Mutating a minibinder against a Staphylococcus MarR family regulator

The target was a MarR family transcriptional regulator from Staphylococcus: MNEKEFEYRDIKFIGKLSSKIYRRGNIYITEKLKPYGINYIQMMCLVALYIEDGIRQEEIVEDIGIDKASVTRAIKSLEDNAYLTRTRNESDKRAFNLYLTDKAMEFKEISWKFLSEWELMISEGIDDKDKAIAFNVLNQMSINADKYYKDEN

The starting minibinder was: MRFRFSRFFRYATYRLEIFAKSTKDPEAREILKEVAEKFLEQAKENGRSSFAQKFLEEIIDYLSQ

Structure prediction before any mutation:
Amino acid sequence: MNEKEFEYRDIKFIGKLSSKIYRRGNIYITEKLKPYGINYIQMMCLVALYIEDGIRQEEIVEDIGIDKASVTRAIKSLEDNAYLTRTRNESDKRAFNLYLTDKAMEFKEISWKFLSEWELMISEGIDDKDKAIAFNVLNQMSINADKYYKDEN
Amino acid sequence: MRFRFSRFFRYATYRLEIFAKSTKDPEAREILKEVAEKFLEQAKENGRSSFAQKFLEEIIDYLSQ
């Protein structure tokens, strides 16, 4: 085995490992959210608003990076269940700004808890320095992956 | 438009706060502070709201203590 074969194999493992971590995390979080009637996509929508309340619906679609139809349905369901309200944008009547309700704010601590629990579970046996390095590296890889993605606008 | 940067910016910022508040190791905190500073630079370059920038500034301040 030469040096280049080893490097190629390492690249393939990163993709499969990240996919497994995401899929297993999705299952865990989805099960924890069931008693609250919130699915994973809905939770991602709420997280976006916890960081920036009042943003436009299209900004959430862009931020999450999942198909527009799924995000749109999640937002509608959150509105129907009183987690958020939609208000027409004053400058652009075709756009909606999304606002968290008190119900959503009560859910914020629960969402932080479940995400933190998953992080602790997958970080078993990893010291804090290595976790921080991994976070930095994976975040840079995510940014790099976006550089060549074509916008579907 | 050929590029869109930081599609997961808000989610990553949310996770960064979780890490920042759970990490006590000085080397880990310094690494996370550098990540937060990079996020803030990107937020400014991409015209993210002052609310998002303030959120990141608070993370940086927390990690600087």
């Amino acid at each position: 085995m030469n040096e280049k074969e080893f490097e190629y194999r390492d690249i393939k493992f990163i993709g499969k490992l990240s996919s497994k971590i995401y899929r297993r995390g999705n299952i865990y979080i989805t099960e924890k959210l069931k008693p609250y009637g919130i699915n994973y996509i809905q939770m991602m929508c709420l997280v976006a608003l916890y960081i920036e309340d009042g943003i436009r619906q299209e900004e959430i679609v862009e931020d999450i990076g999942i198909d527009k139809a799924s995000v749109t349905r999640a937002i509608k369901s959150l509105e129907d269940n009183a987690y958020l309200t939609r208000t027409r944008n004053e400058s652009d009547k075709r756009a909606f700004n999304l606002y968290l309700t008190d119900k959503a704010m009560e859910f914020k601590e629960i969402s932080w808890k479940f995400l933190s629990e998953w992080e602790l579970m997958i970080s078993e046996g990893i010291d804090d320095k290595d976790k921080a390095i991994a976070f930095n590296v994976l975040n840079q890889m995510s940014i790099n992956a976006d550089k060549y993605y074509k916008d579907e606008n | 438009m050929r590029f869109r940067f930081s599609r997961f910016f808000r989610y990553a910022t949310y996770r960064l706060e979780i890490f920042a508040k759970s990490t006590k190791d000085p080397e880990a905190r310094e690494i996370l502070k550098e990540v937060a500073e990079k996020f803030l630079e990107q937020a400014k370059e991409n015209g993210r709201s002052s609310f998002a920038q303030k959120f990141l500034e608070e993370i940086i301040d927390y990690l600087s203590q």

All structures and outcomes here were computed rather than measured, so real binding may differ.

1. Think of Y14->F/K38->V/F55->L as a neutral change for predicted binding. In the binder's first helix, F14 gave up tyrosine's hydrogen bonds to target S111 and W112 but still lay among V47, I51, W112 and L115, and added Y50. Binder V38 lost lysine's hydrogen bond to target Q140, and binder L55 only grazed target I51. Those polar bonds seemed dispensable, and the starting design remained the template.

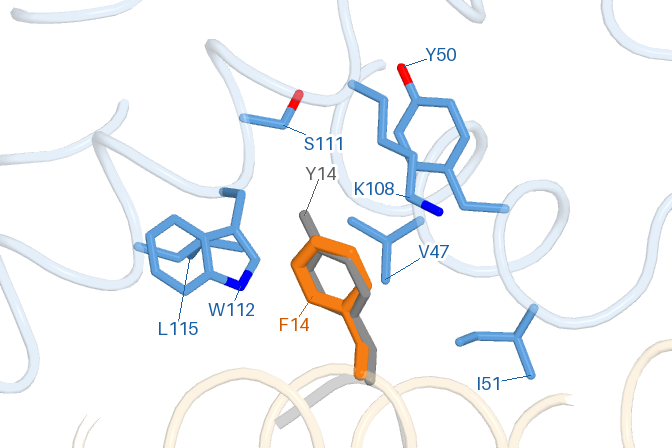
Y14->F beside target V47, Y50, I51, S111, W112 and L115, with the old side chain gray, the new one orange and target residues blue. In every panel, a dashed line is a polar contact in that particular model; the text counts only contacts that most of the models share.

2. When you put R15->I into the binder, predicted affinity rose. This first-helix arginine had paired with target E119 and leaned on F135. Isoleucine dropped the salt bridge and touched both L115 and F135, so a compact hydrophobic side chain probably suited this greasy patch better. The backbone of binder F8 and F9 also gained hydrogen bonds to target D63. This candidate became the template.

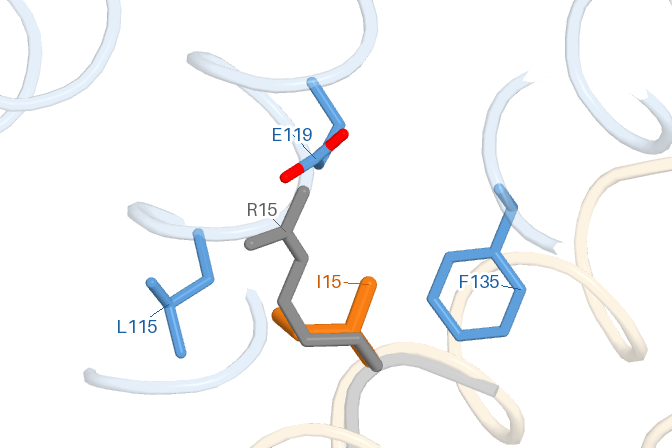
R15->I with target L115, E119 and F135.

3. When R2->Q/D25->W was introduced, the modelled complex was much weaker. Near the binder's N-terminus, Q2 lost arginine's contact with target D151, while W25, in the loop after the first helix, rested against target D128. Binder F8 lost its backbone bond to target D63, and binder I15 left target L115. Either mutation could have disturbed the fit, and neither was kept.

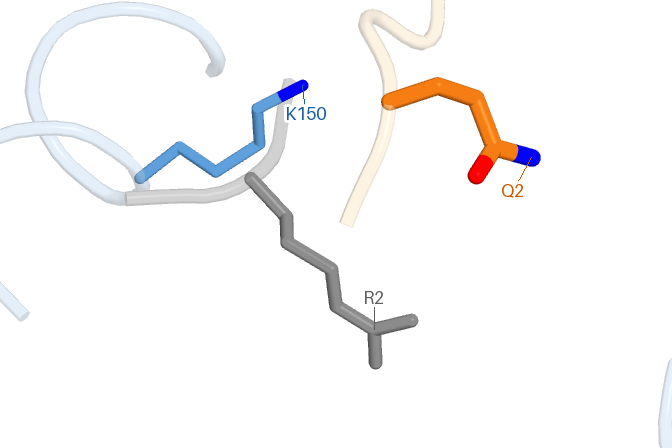
R2->Q near target K150, with the old binder laid onto the new pose.

4. Against the template, the F19->L candidate tied on predicted affinity. In the binder's first helix, phenylalanine had touched target E119 and F135, whereas leucine reached only F135. Binder I15 also lost target L115. A smaller hydrophobic residue was apparently enough here, but it offered no gain and F19 stayed.

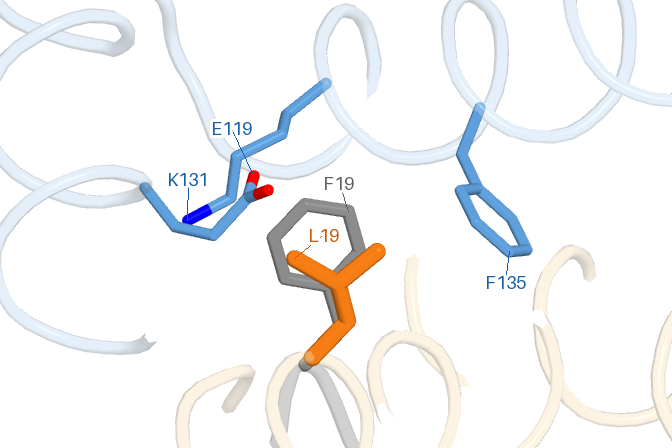
F19->L with target E119, K131 and F135.

5. Think of R7->Y as making little difference to computed binding. This residue in the binder's N-terminal loop moved from target D146 to I64 and G65, while its neighbours F8 and F9 lost their backbone bonds to target D63. The new contacts may have offset those losses. The template was unchanged.

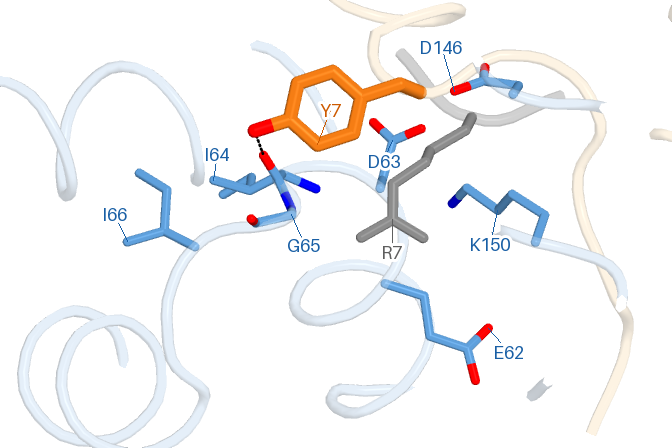
R7->Y with target D63, I64, G65 and D146.

6. When you put I18->Y/T23->R into the binder, predicted affinity fell sharply. In the template, first-helix I18 had nestled against target W112, L115 and S116, and T23 in the following loop had touched target D128. The candidate could not be placed reliably on the target, so there were no new contacts to read. Tyrosine may have been too bulky for that site, but the arginine could also have been responsible. Both were dropped.

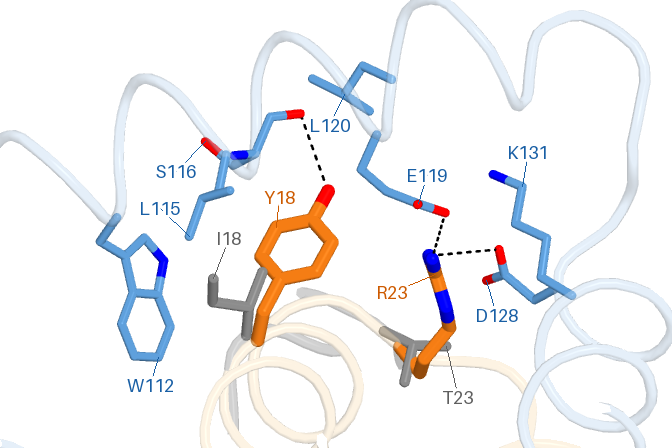
I18->Y/T23->R with target W112, L115, S116 and D128.

7. When R4->Q/F39->V was introduced, the predicted complex was weaker. Binder position 4 made only glancing contacts before and after. In the binder's second helix, F39 had rested on target N139, which the shorter valine hardly reached, and binder F8 lost its backbone bond to target D63. The missing ring was a plausible cause, though it was not tested alone. The template stayed.

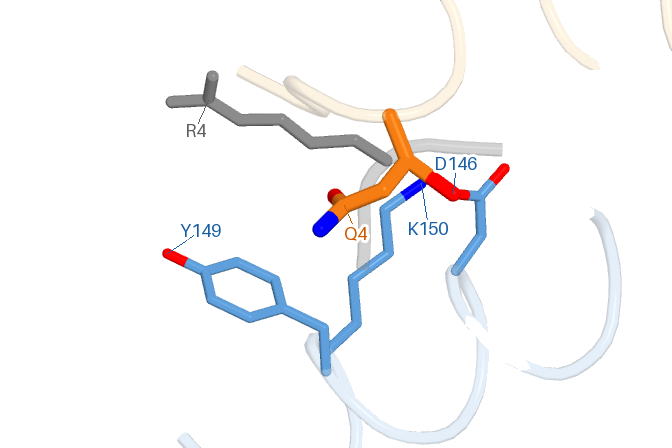
R4->Q near target D146, Y149 and K150, with the old binder laid onto the new pose.

8. Against the template, F3->Y/R4->F/F19->L came out level on predicted affinity. Binder Y3 lost phenylalanine's contact with target K147, while binder F4 found target K150. Binder L19 held on to target F135 and exchanged E119 for K131. This again suggested that leucine was tolerated at 19, and that the tail could trade contacts cheaply. Nothing was carried forward.

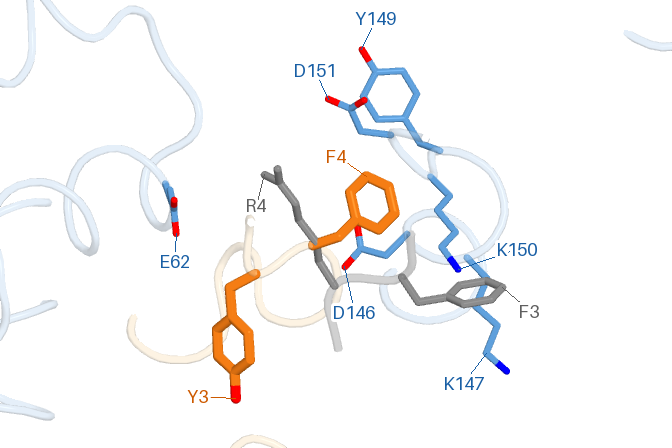
R4->F and F3->Y with target D146, K147, Y149 and K150.

9. Think of F3->M/L32->H as a downgrade to predicted binding. Binder M3 lost target K147, but so had Y3 in the previous candidate, with no net penalty. In the binder's second helix, H32 still touched target A132, putting a polar ring where leucine had met a methyl group. That mismatch may have mattered, as may the loss of the binder's backbone bonds from F8 and F9 to target D63. The candidate was discarded.

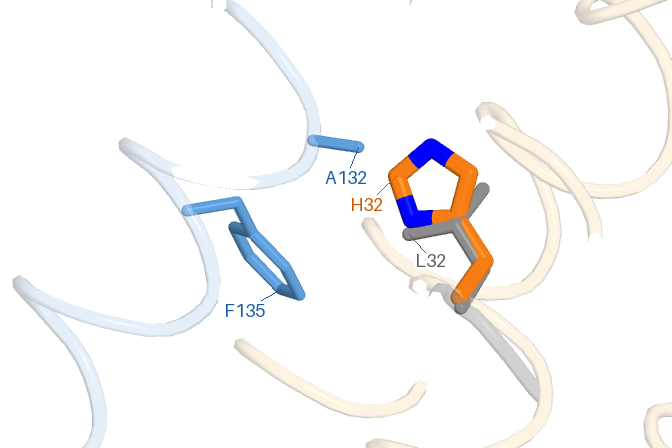
L32->H with target A132 and F135.

10. When you put F3->W/A12->I/F39->Y into the binder, computed affinity fell. Binder W3 lost target K147, and first-helix I12, like the alanine before it, only brushed target F135 and N139. Binder Y39 kept its contact with N139 and added a hydrogen bond to it. These contacts did not clearly explain the decline, and the template stood.

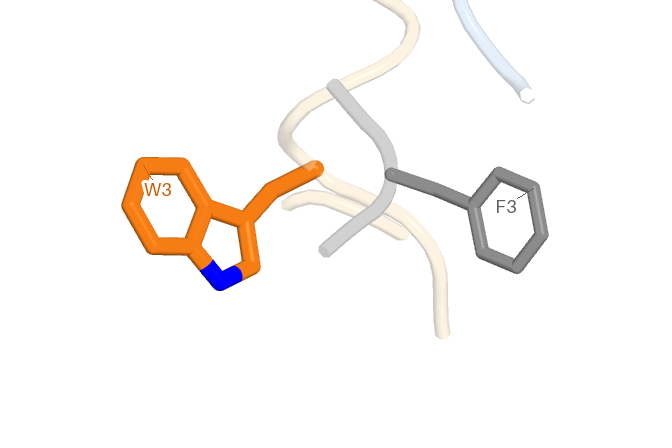
F3->W, with the old binder laid onto the new pose and no target residue close enough to draw.

11. When Y11->V/E27->S was introduced, the modelled complex was about as tight as before. First-helix V11 exchanged tyrosine's hydrogen bond to target Y40 for contact with M44 and a backbone bond to D63. In the binder's second helix, S27 still touched target K129 but could not form glutamate's salt bridge. Neither lost interaction looked essential, and the template kept Y11 and E27.

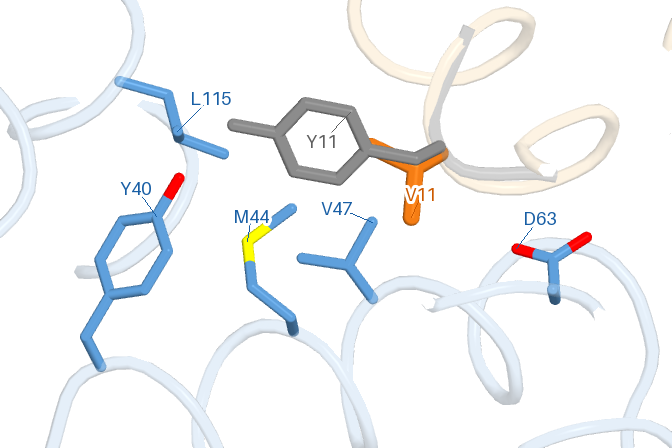
Y11->V with target Y40, M44 and D63.

12. Against the template, F5->R/R10->P won on predicted affinity. Binder R10 had formed salt bridges with target E52, E59 and D63. Now R5 took these over from the N-terminal loop, where phenylalanine had made no lasting contact. Binder P10, at the start of the first helix where proline is easily accommodated, sat against target V47, A48, I51 and D63. Binder R48 also paired with target E52. The mutations probably cooperated, one serving the acidic cluster and the other the neighbouring nonpolar surface. This became the template.

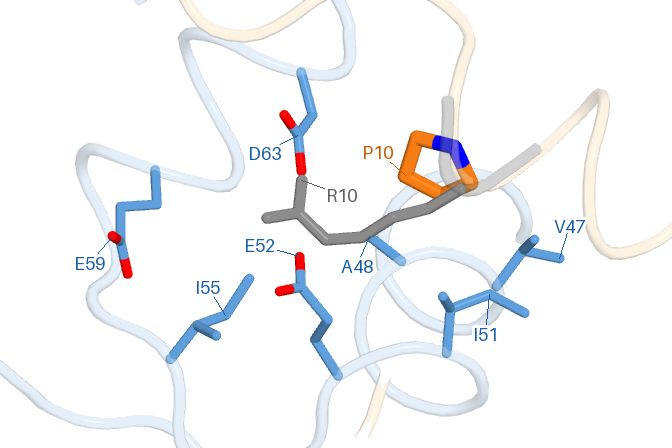
R10->P with target V47, A48, I51, E52, E59 and D63.

13. Think of F8->G/E17->D/F51->Q as an upgrade to predicted binding. Where binder F8 had only skimmed the target, G8 made a backbone-to-backbone hydrogen bond with D63, perhaps helped by glycine's flexibility. Binder D17 met target W112 more firmly than glutamate had. In the binder's third helix, Q51 stayed against target I51 and E52 and hydrogen bonded to the backbone of I51 and D53, which a phenyl ring cannot do. The credit could not be divided, and all three entered the template.

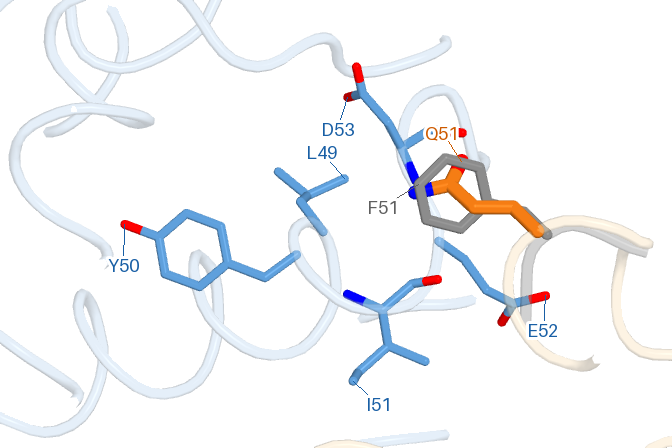
F51->Q with target I51, E52 and D53.

14. When you put R4->H/G8->K/A52->N into the binder, predicted affinity dropped steeply. Binder position 4 stayed clear of the target, while K8 lost glycine's backbone bond to target D63. Third-helix N52 added a hydrogen bond to target E52, yet binder R5 lost its salt bridges to E52 and D63. Larger side chains at 8 or 52 may have unsettled the loop's grip on the acidic cluster. None was kept.

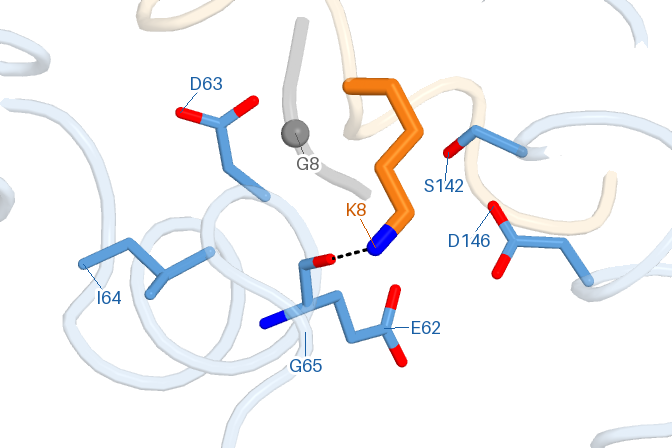
G8->K near target E62, D63, I64 and G65, with the old binder laid onto the new pose.

15. When A52->E/F55->L was introduced, the computed complex was far weaker. Binder A52 and F55 had touched target E52 and I51, respectively, and both contacts vanished. So did the salt bridges from binder R5 to target E52 and E59. Since F55->L had been tolerated in candidate 1, albeit on an earlier template, repulsion between the new glutamate and the target's acids was the likelier cause. The template was retained.

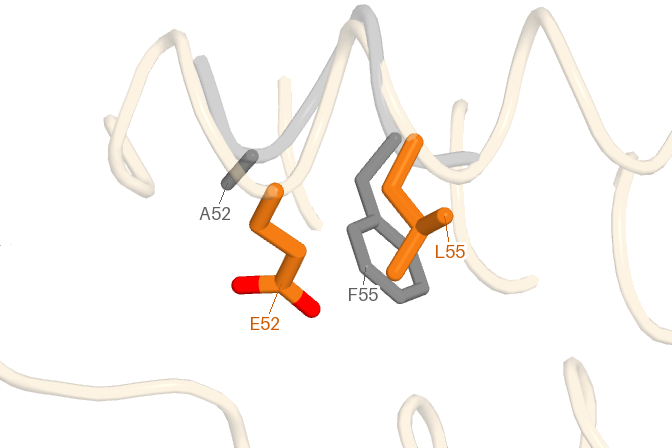
A52->E/F55->L, with the old binder laid onto the new pose and no target residue near enough to draw.

16. Against the template, R7->Q/D17->E/E27->Q tied on predicted affinity. Binder Q7 still touched target G65 but lost arginine's hydrogen bond to its backbone. Binder E17 met target W112 as aspartate had, hinting that the shorter acid had not driven candidate 13's gain. Binder Q27 stayed beside target K129 without the salt bridge, which again looked optional. The template did not change.

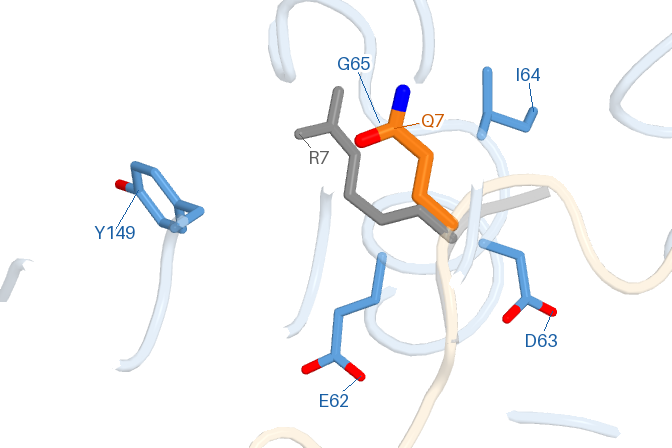
R7->Q with target E62, D63, I64 and G65.

17. Think of R5->F/P10->G/Q51->F as a step down in predicted binding. Binder F5 touched target E59 but lost the salt bridges, and this time no arginine at 10 supplied them. Binder G10 made a backbone bond to target D63 but gave up proline's contact with A48 and I51. Binder F51 lost glutamine's hydrogen bonds to the target backbone. New backbone bonds from binder G8 and F9 to D63 apparently could not compensate, and the candidate was set aside.

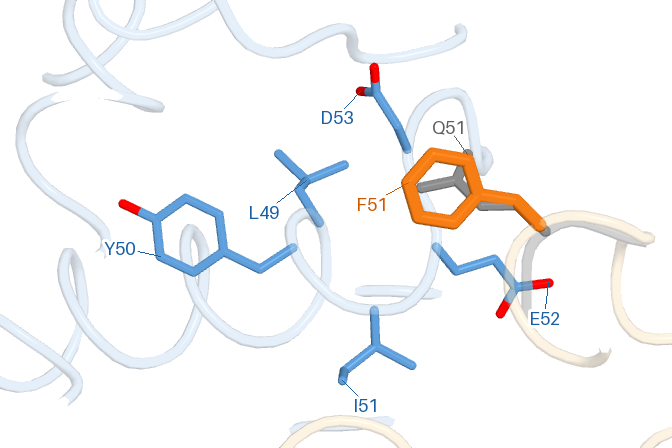
Q51->F with target I51, E52 and D53.

18. When you put R7->P/S22->Q/N46->E into the binder, predicted affinity rose. Binder P7 kept contact with target G65 without arginine's hydrogen bond, and may have stiffened the loop. At the end of the binder's first helix, Q22 reached where serine had not, hydrogen bonding to the side chain and backbone of target S116 and touching L120. Binder D25 gained a backbone bond to target D128, while position 46 remained off the interface. Q22 was the most visible gain, though it was not isolated, and all three were kept.

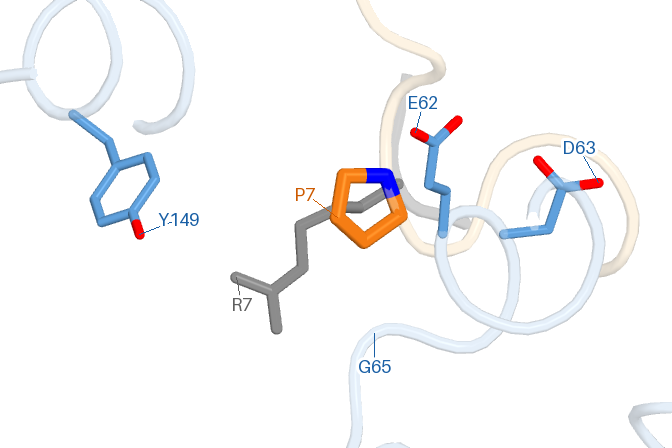
R7->P with target E62, D63, G65 and Y149.

Candidate 18 was the best overall, with a confidently modelled interface and far better predicted binding than the start. It carried the mutations from candidates 2, 12, 13 and 18: MRFRRSPGFPYATYILDIFAKQTKDPEAREILKEVAEKFLEQAKEEGRSSQAQKFLEEIIDYLSQ

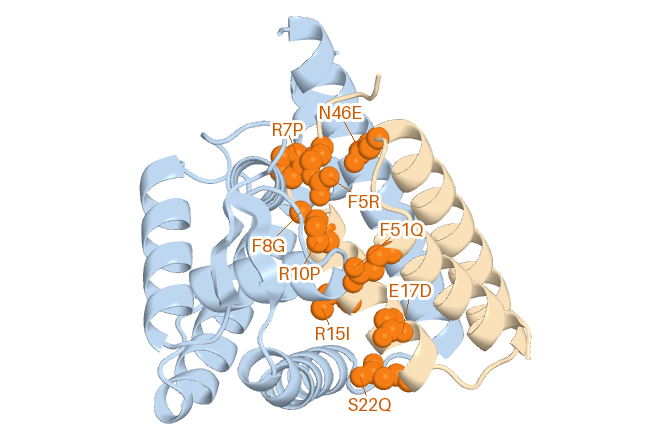
The final complex, with the target pale blue, the binder pale orange and side chains that differ from the start as orange spheres.

For this target, the predictions favored a hydrophobic first helix laid across target V47, I51, W112, L115 and F135. That meant proline at binder position 10, an aromatic ring at 14, isoleucine at 15 and 18, and phenylalanine or leucine at 19. R15->I was the only gain traceable to a single mutation. From the binder's second helix, L32 and F39 covered target A132, F135 and N139, and were best left alone.

The predictions also favored an arginine reaching the target's acidic E52, E59 and D63, best from binder position 5 alongside P10, with glycine at 8 offering its backbone to D63. Glutamines at binder 22 and 51 supplied hydrogen bonds at the edges, to target S116 and the backbone around D53, while alanine at binder 52 fitted against target E52. Binder positions 7, 11, 17 and 27 were more forgiving.

The main things to avoid, on these predictions, were stripping arginine from the acidic cluster and placing an acid or other larger residue at binder 52. Lysine at 8, tyrosine at 18, arginine at 23, tryptophan at 25 and histidine at 32 were also suspect, though each was tried only alongside other mutations.